# Fitting a nanobody to a phage tail fiber protein

The target is a phage tail fiber protein, or possibly one domain of it, from an unclassified Halorhodospira: MSGFSDHSRDMALNHVFRNGNCYVAVFNGTSEVSASGYARKPVTFSAPESAPGGGRRVRNSSAVEFDEPQANWGTVDAAAIYDSETGGNRLSEIIPLEEPREVPAGDQAIRFPAGDLSMEID

The starting binder is a 122-residue nanobody: EVQLQASGGGFVQPGGSLRLSCAASGSTLGVVMIGWFRQAPGKEREFVSAIIVVGISGSYYADSVKGRFTISRDNSKNTVYLQMNSLRAEDTATYYCAPMFRTKSSSSADYWGQGTQVTVSS

Structure prediction before any mutation:
Amino acid sequence: MSGFSDHSRDMALNHVFRNGNCYVAVFNGTSEVSASGYARKPVTFSAPESAPGGGRRVRNSSAVEFDEPQANWGTVDAAAIYDSETGGNRLSEIIPLEEPREVPAGDQAIRFPAGDLSMEID
Amino acid sequence: EVQLQASGGGFVQPGGSLRLSCAASGSTLGVVMIGWFRQAPGKEREFVSAIIVVGISGSYYADSVKGRFTISRDNSKNTVYLQMNSLRAEDTATYYCAPMFRTKSSSSADYWGQGTQVTVSS
């Protein structure tokens, strides 16, 4: 976009995703999982880089792994980023997952490998 | 899903002022940064200004408007304002507001919605 530099895009990404705490939340559609033992997990984003379709992005620098489910979490089909472990502000749209997963109690924990979570500014 | 509506345009003499409004309706969850853009007939759409609307605020301006335009937010009204002072003929354009972190293509007409016309003429 004319008049909005990659430097400014990087400043915005750093401001929102790298200058404070970020947490990953997971969802049943538009409702955040609220099962016993569920908690949002901290995420750290790498420095801004070129996005494949143009613009700039940040991605998680290490894997994010949730706790083992202690109750049914339902069908986990989306994720979002927040600025607090509880409450707080949502910092992203709700992002549909490529592979939604039914998550019963005792199942394998939800995990996002490094690079799997991406926040872009165009 | 959020919908952003730009308003407040009009006719003004050079040196005059206008205040544009960008009102959000629908769900504003995950709307983190809102930008103002403008397009004159026969020209490319260009960036004007942007503001971070969640958490600690930050503001960005195109070089051509620095010192003349001020962007601000009123989160209690889900509205962003663009105060345009010292207007010049070259500021004549249709002005649009849009989310800066997005899931829709910026080239789509539906993405930009209706703009508000600003005409600066003697």
């Amino acid at each position: 976009m004319s008049g909005f530099s990659d430097h400014s895009r990087d400043m915005a990404l750093n401001h929102v995703f790298r200058n404070g705490n970020c947490y990953v939340a997971v969802f049943n559609g538009t409702s955040e999982v609220s099962a016993s033992g569920y908690a949002r997990k901290p995420v750290t984003f790498s420095a801004p880089e070129s996005a494949p379709g143009g613009g700039r992005r940040v991605r998680n620098s290490s894997a994010v792994e949730f706790d083992e489910p202690q109750a049914n979490w339902g069908t986990v089909d989306a994720a979002a980023i927040y600025d607090s472990e509880t409450g707080g502000n949502r910092l992203s749209e709700i992002i549909p997952l490529e592979e939604p997963r039914e998550v019963p109690a005792g199942d394998q924990a939800i995990r996002f490998p490094a690079g799997d979570l991406s926040m872009e500014i165009d | 899903e959020v919908q952003l509506q730009a308003s407040g345009g009009g006719f003004v003499q050079p040196g005059g002022s206008l205040r544009l409004s960008c009102a959000a309706s629908g769900s504003t969850l995950g709307v983190v940064m809102i930008g103002w853009f403008r397009q004159a007939p026969g020209k490319e759409r260009e960036f004007v200004s942007a503001i971070i609307v969640v958490g600690i605020s930050g503001s960005y301006y195109a070089d051509s408007v620095k010192g003349r335009f001020t962007i601000s937010r009123d989160n209690s009204k889900n509205t962003v304002y663009l105060q345009m002072n010292s207007l010049r003929a070259e500021d004549t354009a249709t002005y649009y507001c849009a989310p800066m972190f997005r899931t829709k293509s910026s080239s789509s007409a539906d993405y930009w919605g209706q703009g508000t016309q600003v005409t600066v003429s003697s």

Residues are numbered sequentially along each chain, without an antibody scheme. The target site includes a helical stretch bearing Ala12, His15, Val16 and Phe17, a loop from Leu91 to Glu93, and both ends of the chain: Met1 to Phe4, and Glu120 to Asp122. At the start, the nanobody's framework meets the target's N-terminus, while its three binding loops, CDR1, CDR2 and CDR3, gather around the helix and its neighbors.

Every structure and binding effect here is a computational prediction, with no experimental measurement behind it. Each variant adds script-chosen mutations to the incumbent, the best design so far.

## CDR2 and CDR3 around the helix

The first variant puts valine in place of Ser57 in CDR2 and isoleucine in place of Thr103 in CDR3. By the model, it is far less likely to bind. In the incumbent, Thr103 hydrogen bonds to target Glu93, while Ser57 only grazes target His15. Isoleucine has no hydroxyl to offer a carboxylate, which may be the problem, though the variant cannot be placed reliably enough to check.

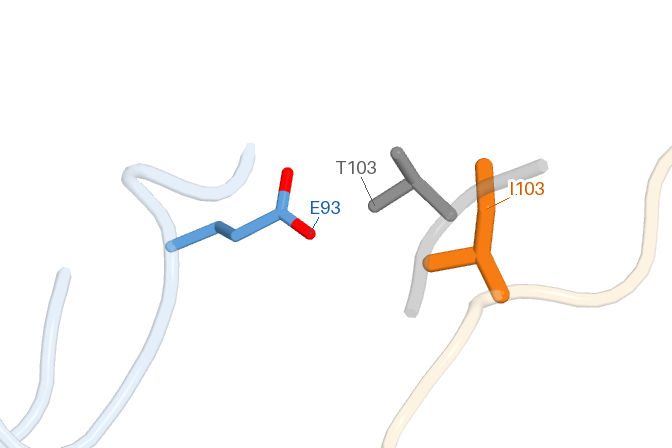
Isoleucine in place of Thr103 near target Glu93, overlaid on the earlier pose, with the old side chain gray, the new one orange and the target blue. These views use one predicted model apiece and draw its polar contacts as dashes; the description keeps to bonds found in a majority of the models.

Next come tyrosine in place of Ile52 in CDR2 and leucine in place of Phe101 in CDR3, and the predicted chance of binding falls steeply. Ile52 rests against target His15 and Val16, and Phe101 covers a hydrophobic target patch of Leu13, Val16, Phe17 and Ile121. The new contacts are uncertain, but tyrosine could crowd the helix, and leucine could leave part of the patch bare.

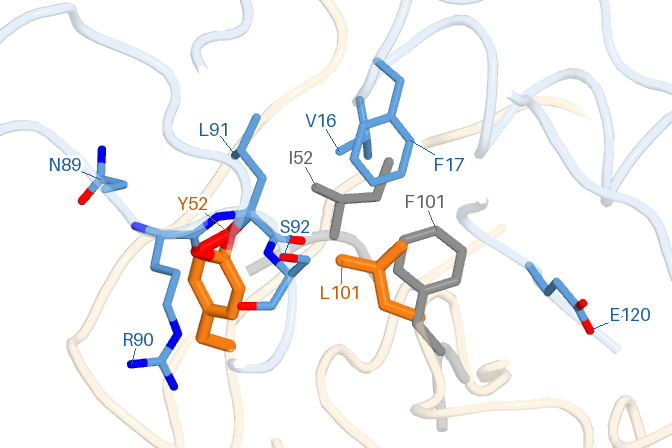
Leucine in place of Phe101 and tyrosine in place of Ile52, with target residues including Val16, Phe17 and Leu91.

One variant changes all three loops, with tyrosine in place of Leu29, threonine in place of Ile56 and valine in place of Met100. The model finds it much less likely to bind and gives it no dependable position. The original residues contact target Arg90, His15, and the Phe4 and Ile121 pair, respectively. Valine may be too short to span that pair as methionine does, although any of the mutations could be responsible.

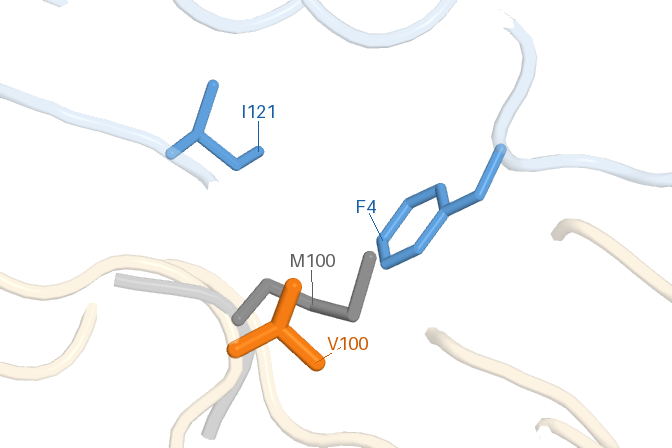
Valine in place of Met100, beside target Phe4 and Ile121.

With alanine in place of Ser106 and tyrosine in place of Ala109, both in CDR3, binding is computed to be far less likely. Ser106 just brushes target Asp122, and Ala109 has no lasting partner. These sparse contacts do not explain the drop, and the variant's own pose is unresolved.

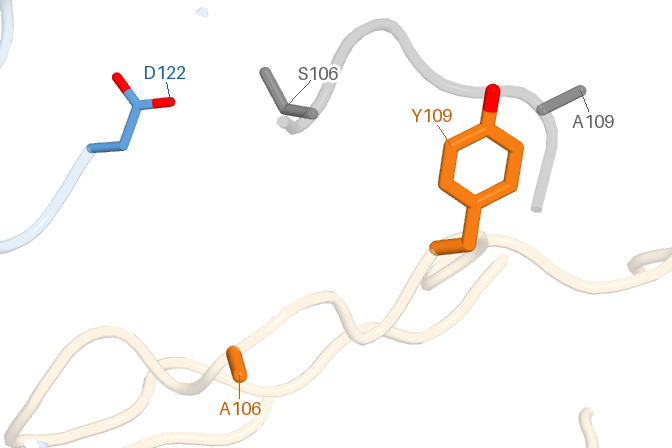
Alanine in place of Ser106 and tyrosine in place of Ala109, overlaid on the earlier pose with target Asp122.

In CDR2, glycine in place of Ile56 and alanine in place of Gly58 leave the nanobody much less likely to bind in the model. Ile56 holds target His15 through a backbone hydrogen bond and close packing, while Gly58 only skims it. No trustworthy pose emerges. Glycine removes a side chain and frees the backbone, so a looser loop is one possible cause.

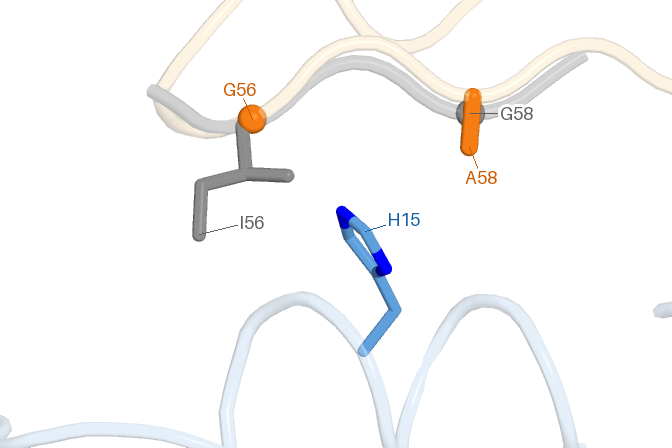
Glycine in place of Ile56 and alanine in place of Gly58, overlaid on the earlier pose with target His15.

## Around target Phe17 and Glu93

Serine in place of Gly30 in CDR1 comes with phenylalanine in place of Arg102 in CDR3. This variant is more likely to bind, by the model, and becomes the incumbent. Where the arginine made glancing contact with target Glu93, the new ring lies against target Phe17 and Ser92. Binder position 30 stays peripheral, brushing target Glu93.

The whole pose shifts as well. Binder Leu29 lets go of target Arg90, binder Val32 trades target Val16 for Ile121, and binder Met33 and Phe37 reach target Phe4 and Gly3, respectively. Aromatic packing is a plausible source of the gain, but neither mutation is tested alone.

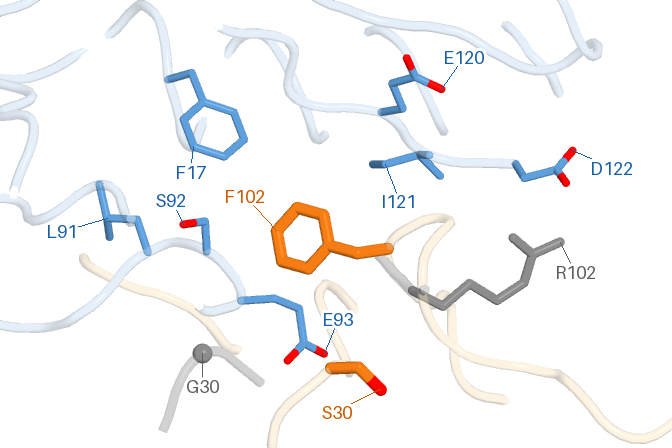
Phenylalanine in place of Arg102 and serine in place of Gly30, with target residues including Phe17, Ser92 and Glu93.

The next variant has alanine in place of Gly58, threonine in place of Lys104 and tyrosine in place of Ala109. Predicted binding becomes more likely, and all three mutations carry forward. In CDR2, Ala58 now sits against target His15. In CDR3, Thr104 hydrogen bonds to target Glu93, where the lysine had no stable contact despite its complementary charge. Tyr109 remains unengaged. The mutations at 58 and 109 both appeared in losing variants, so a failed combination need not rule out its members.

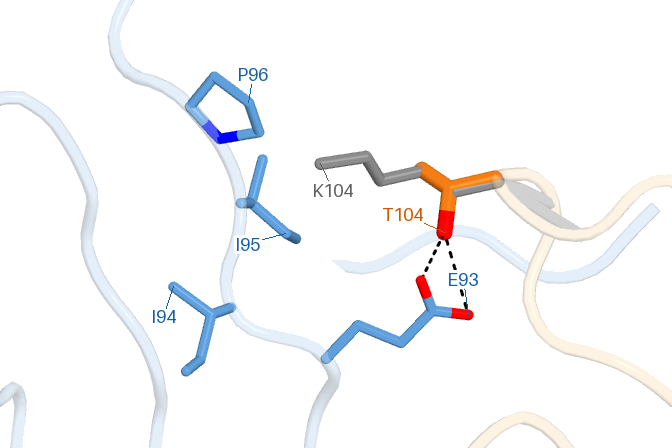
Threonine in place of Lys104, with target Glu93 through Pro96.

Proline in place of Ala58, together with isoleucine in place of Phe101, makes binding far less likely according to the model. Proline keeps the contact with target His15. By now binder Phe101 only grazes target Ile121 and Asp122, and isoleucine does the same. The visible loss is a hydrogen bond from binder Thr103 to the backbone of target Asp122, which hardly explains so large a fall.

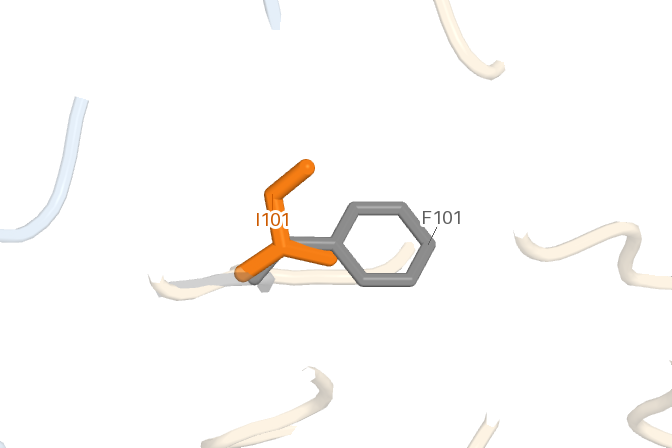
Isoleucine in place of Phe101, with no target residue near enough to draw.

## The target's chain ends and the neighboring helix

Alanine goes in place of Gly35 in CDR1, and tyrosine in place of Met100 in CDR3. The modelled likelihood of binding drops sharply. Gly35 lies lightly against target Phe4, and Met100 fits among target Phe4, Ser8, Arg9 and Ile121. A flexible methionine can follow a space that a rigid ring may not fit, and alanine adds bulk nearby. Without a reliable pose, crowding remains an inference.

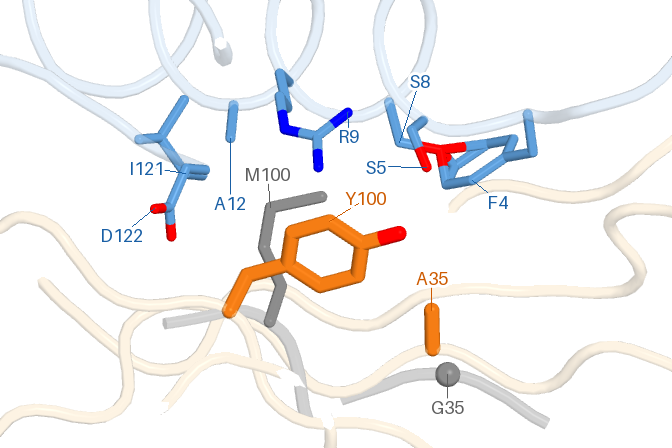
Tyrosine in place of Met100 and alanine in place of Gly35, with target residues including Phe4, Ser8, Arg9 and Ile121.

A CDR3 variant with tyrosine in place of Pro99 and asparagine in place of Thr104 is about as likely to bind as the incumbent, by the model, and is not kept. Asparagine gives up the hydrogen bond to target Glu93, but contacts target Ile95 and Glu120 and bonds to the target backbone at Ser118 and Glu120. Binder position 99 remains marginal beside target Phe4. Elsewhere, binder Ser30 gains a backbone bond to target Glu93, while binder Thr103 loses its packing against target Glu120. The exchanges appear to cancel.

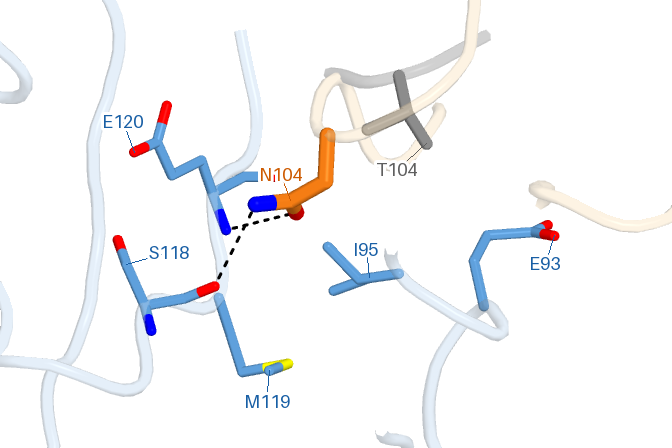
Asparagine in place of Thr104, with target residues including Glu93, Ile95, Ser118 and Glu120.

Leucine in place of Ile52 and threonine in place of Val54, both in CDR2, give a design predicted to be much less likely to bind. Ile52 nestles against target Ala12 and His15, and Val54 against target Val16 and Leu91. The variant's placement is uncertain. Both swaps roughly preserve size, so the cost may come from leucine's different branching or from a hydroxyl facing a hydrophobic surface.

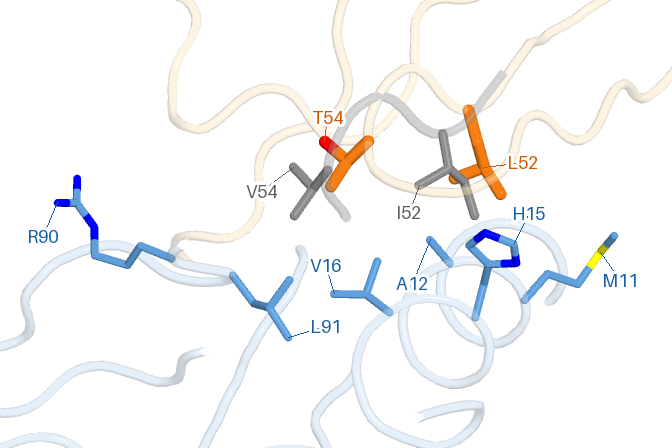
Leucine in place of Ile52 and threonine in place of Val54, with target residues including Ala12, His15, Val16 and Leu91.

CDR3 next receives proline in place of Phe101 and alanine in place of Ser106. The model rates this variant more likely to bind, making it the incumbent. Pro101 forms a main-chain hydrogen bond with the backbone of target Asp122, and Ala106 settles against that residue, where serine had no steady contact. Proline has no amide hydrogen, so its carbonyl is the acceptor, and its ring may help hold the loop in position.

Farther away, binder Ala50 meets target Phe4, and binder Trp112 bonds to the backbone of target Met1. The gains seem to outweigh the contacts lost between binder Thr103 and target Asp122, and between binder Val32 and target Ile121.

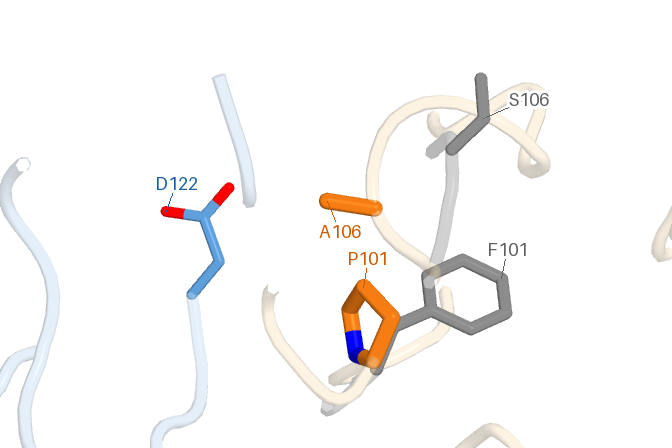
Proline in place of Phe101 and alanine in place of Ser106, beside target Asp122.

## The hydrophobic patch and its rim

Serine in place of Leu29, glycine in place of Ile56 and aspartate in place of Ser107 alter all three loops. Binding is far less likely in the prediction, which settles on no clear pose. Of the original residues, only Ile56 steadily engages the target, through its backbone bond to His15. Added flexibility in CDR2 could matter, but the other mutations cannot be excluded.

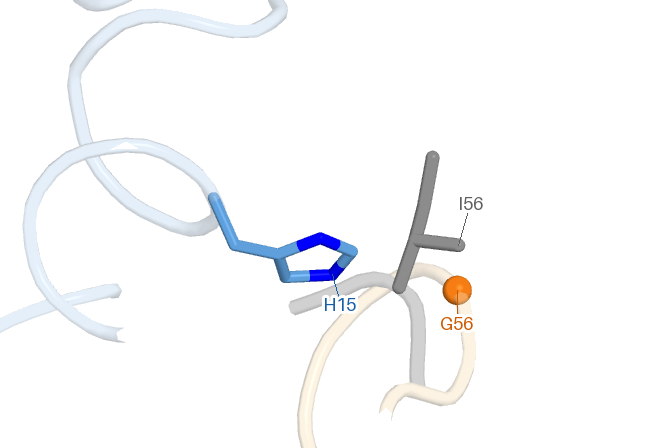
Glycine in place of Ile56, beside target His15.

A narrower variant has only serine in place of Leu29 and glycine in place of Ile56. It too is much less likely to bind, by the model. Gly56 retains the backbone bond to target His15, and Ser29 brushes target Glu93. Although binder Met33 gains contact with target Ala12, binder Ala50 leaves target Phe4, and binder Pro101 and Thr104 lose their bonds to target Asp122 and Glu93. The effects seem to spread well beyond the mutated positions.

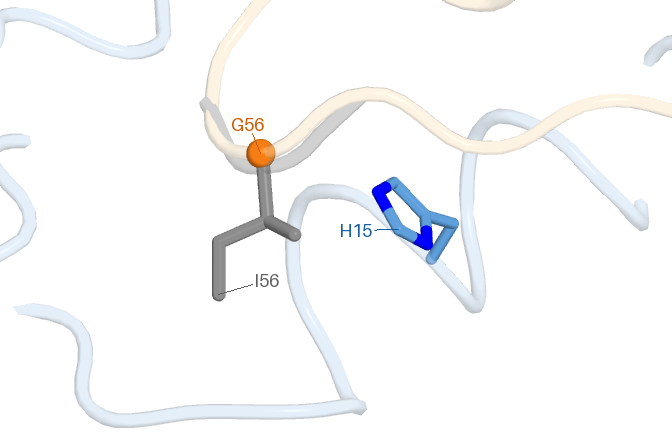
Glycine in place of Ile56, with target His15 drawn alongside.

With methionine in place of Ile52 in CDR2 and threonine in place of Phe102 in CDR3, the computed chance of binding plunges. Ile52 contacts target Ala12 and His15, while Phe102 spreads across target Phe17, Ser92, Glu93 and Ile121. The new arrangement is unresolved, but a small, polar threonine probably cannot cover that surface, and methionine may fit the helix less snugly.

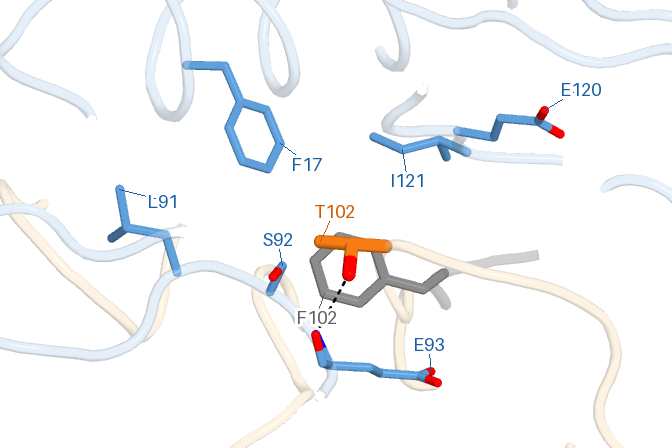
Threonine in place of Phe102, with target residues including Phe17, Ser92, Glu93 and Ile121.

Another variant combines methionine in place of Val32 in CDR1, tryptophan in place of Val54 in CDR2 and serine in place of Tyr111 in CDR3. The model judges it far less likely to bind and cannot place it securely. Val54 rests on target Val16, which binder Val32 also grazes, so larger side chains could collide with the helix. Serine may also forfeit the tyrosine's contact with target Ser2.

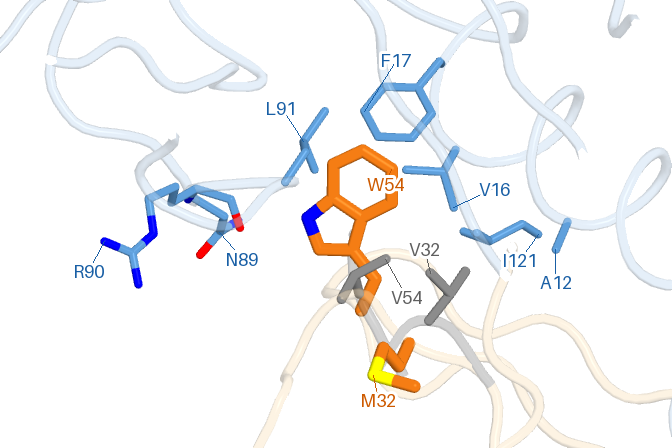
Methionine in place of Val32 and tryptophan in place of Val54, overlaid on the earlier pose with target residues including Ala12, Val16 and Leu91.

Pairing serine in place of Leu29 with aspartate in place of Ser107 makes predicted binding much less likely. Neither original residue has a steady target contact; afterward, Ser29 skims target Glu93 and Asp107 stays free. Yet binder Pro101 loses its bond to target Asp122, binder Ala106 its packing there, and binder Ser105 its bond to target Glu93. Added negative charge may suit this acidic surface poorly. Alternatively, binder Leu29 may support the loops indirectly, since every variant replacing it fares badly, though none changes it alone.

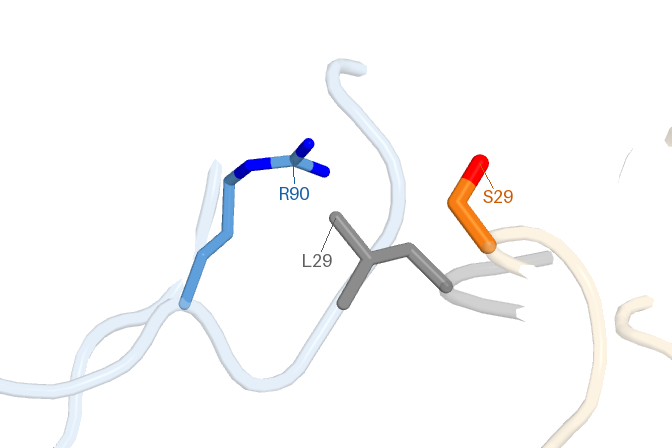
Serine in place of Leu29, with target Arg90.

## The whole interface

The best design carries serine in place of Gly30, alanine in place of Gly58, proline in place of Phe101, phenylalanine in place of Arg102, threonine in place of Lys104, alanine in place of Ser106 and tyrosine in place of Ala109. By the model, it is far more likely to bind than the starting nanobody, and its interface is predicted with confidence.

Its sequence is: EVQLQASGGGFVQPGGSLRLSCAASGSTLSVVMIGWFRQAPGKEREFVSAIIVVGISASYYADSVKGRFTISRDNSKNTVYLQMNSLRAEDTATYYCAPMPFTTSASSYDYWGQGTQVTVSS

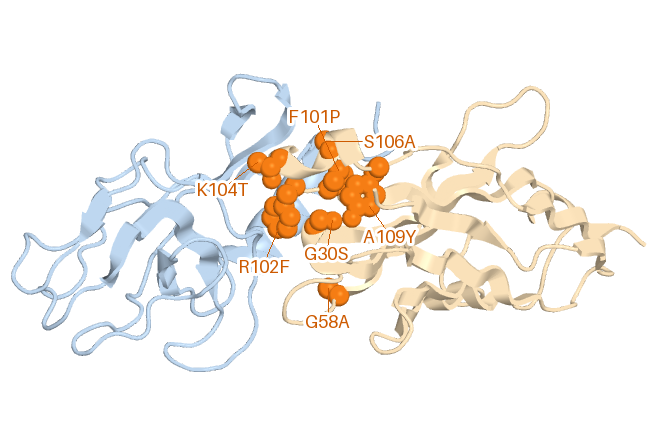
The final complex, with the target pale blue, the binder pale orange and side chains that differ from the start as orange spheres.

The predictions favor a CDR3 with a hydrophobic center: a flexible methionine at 100 among target Phe4, Ala12 and Ile121, and an aromatic ring at 102 against target Phe17. Compact residues then follow the target's acidic edge. Binder Pro101 and Ala106 meet target Asp122, binder Thr103 pairs with the backbone of target Glu120, and the hydroxyl-bearing binder residues Thr104 and Ser105 hydrogen bond to target Glu93.

Along the target helix, the favored CDR2 side chains are modest and aliphatic: isoleucine at 52 and 56, valine at 54 and alanine at 58. The target's N-terminus is held by largely nonpolar binder residues, Met33, Phe37, Ala50, Tyr111 and Trp112.

The predictions disfavor variants that replace binder Leu29, Ile52, Val54 or Met100, put glycine at 56, or remove the ring at 102 or the hydroxyl at 103. Because these mutations always come with others, each is a caution about combinations rather than a verdict on a single residue.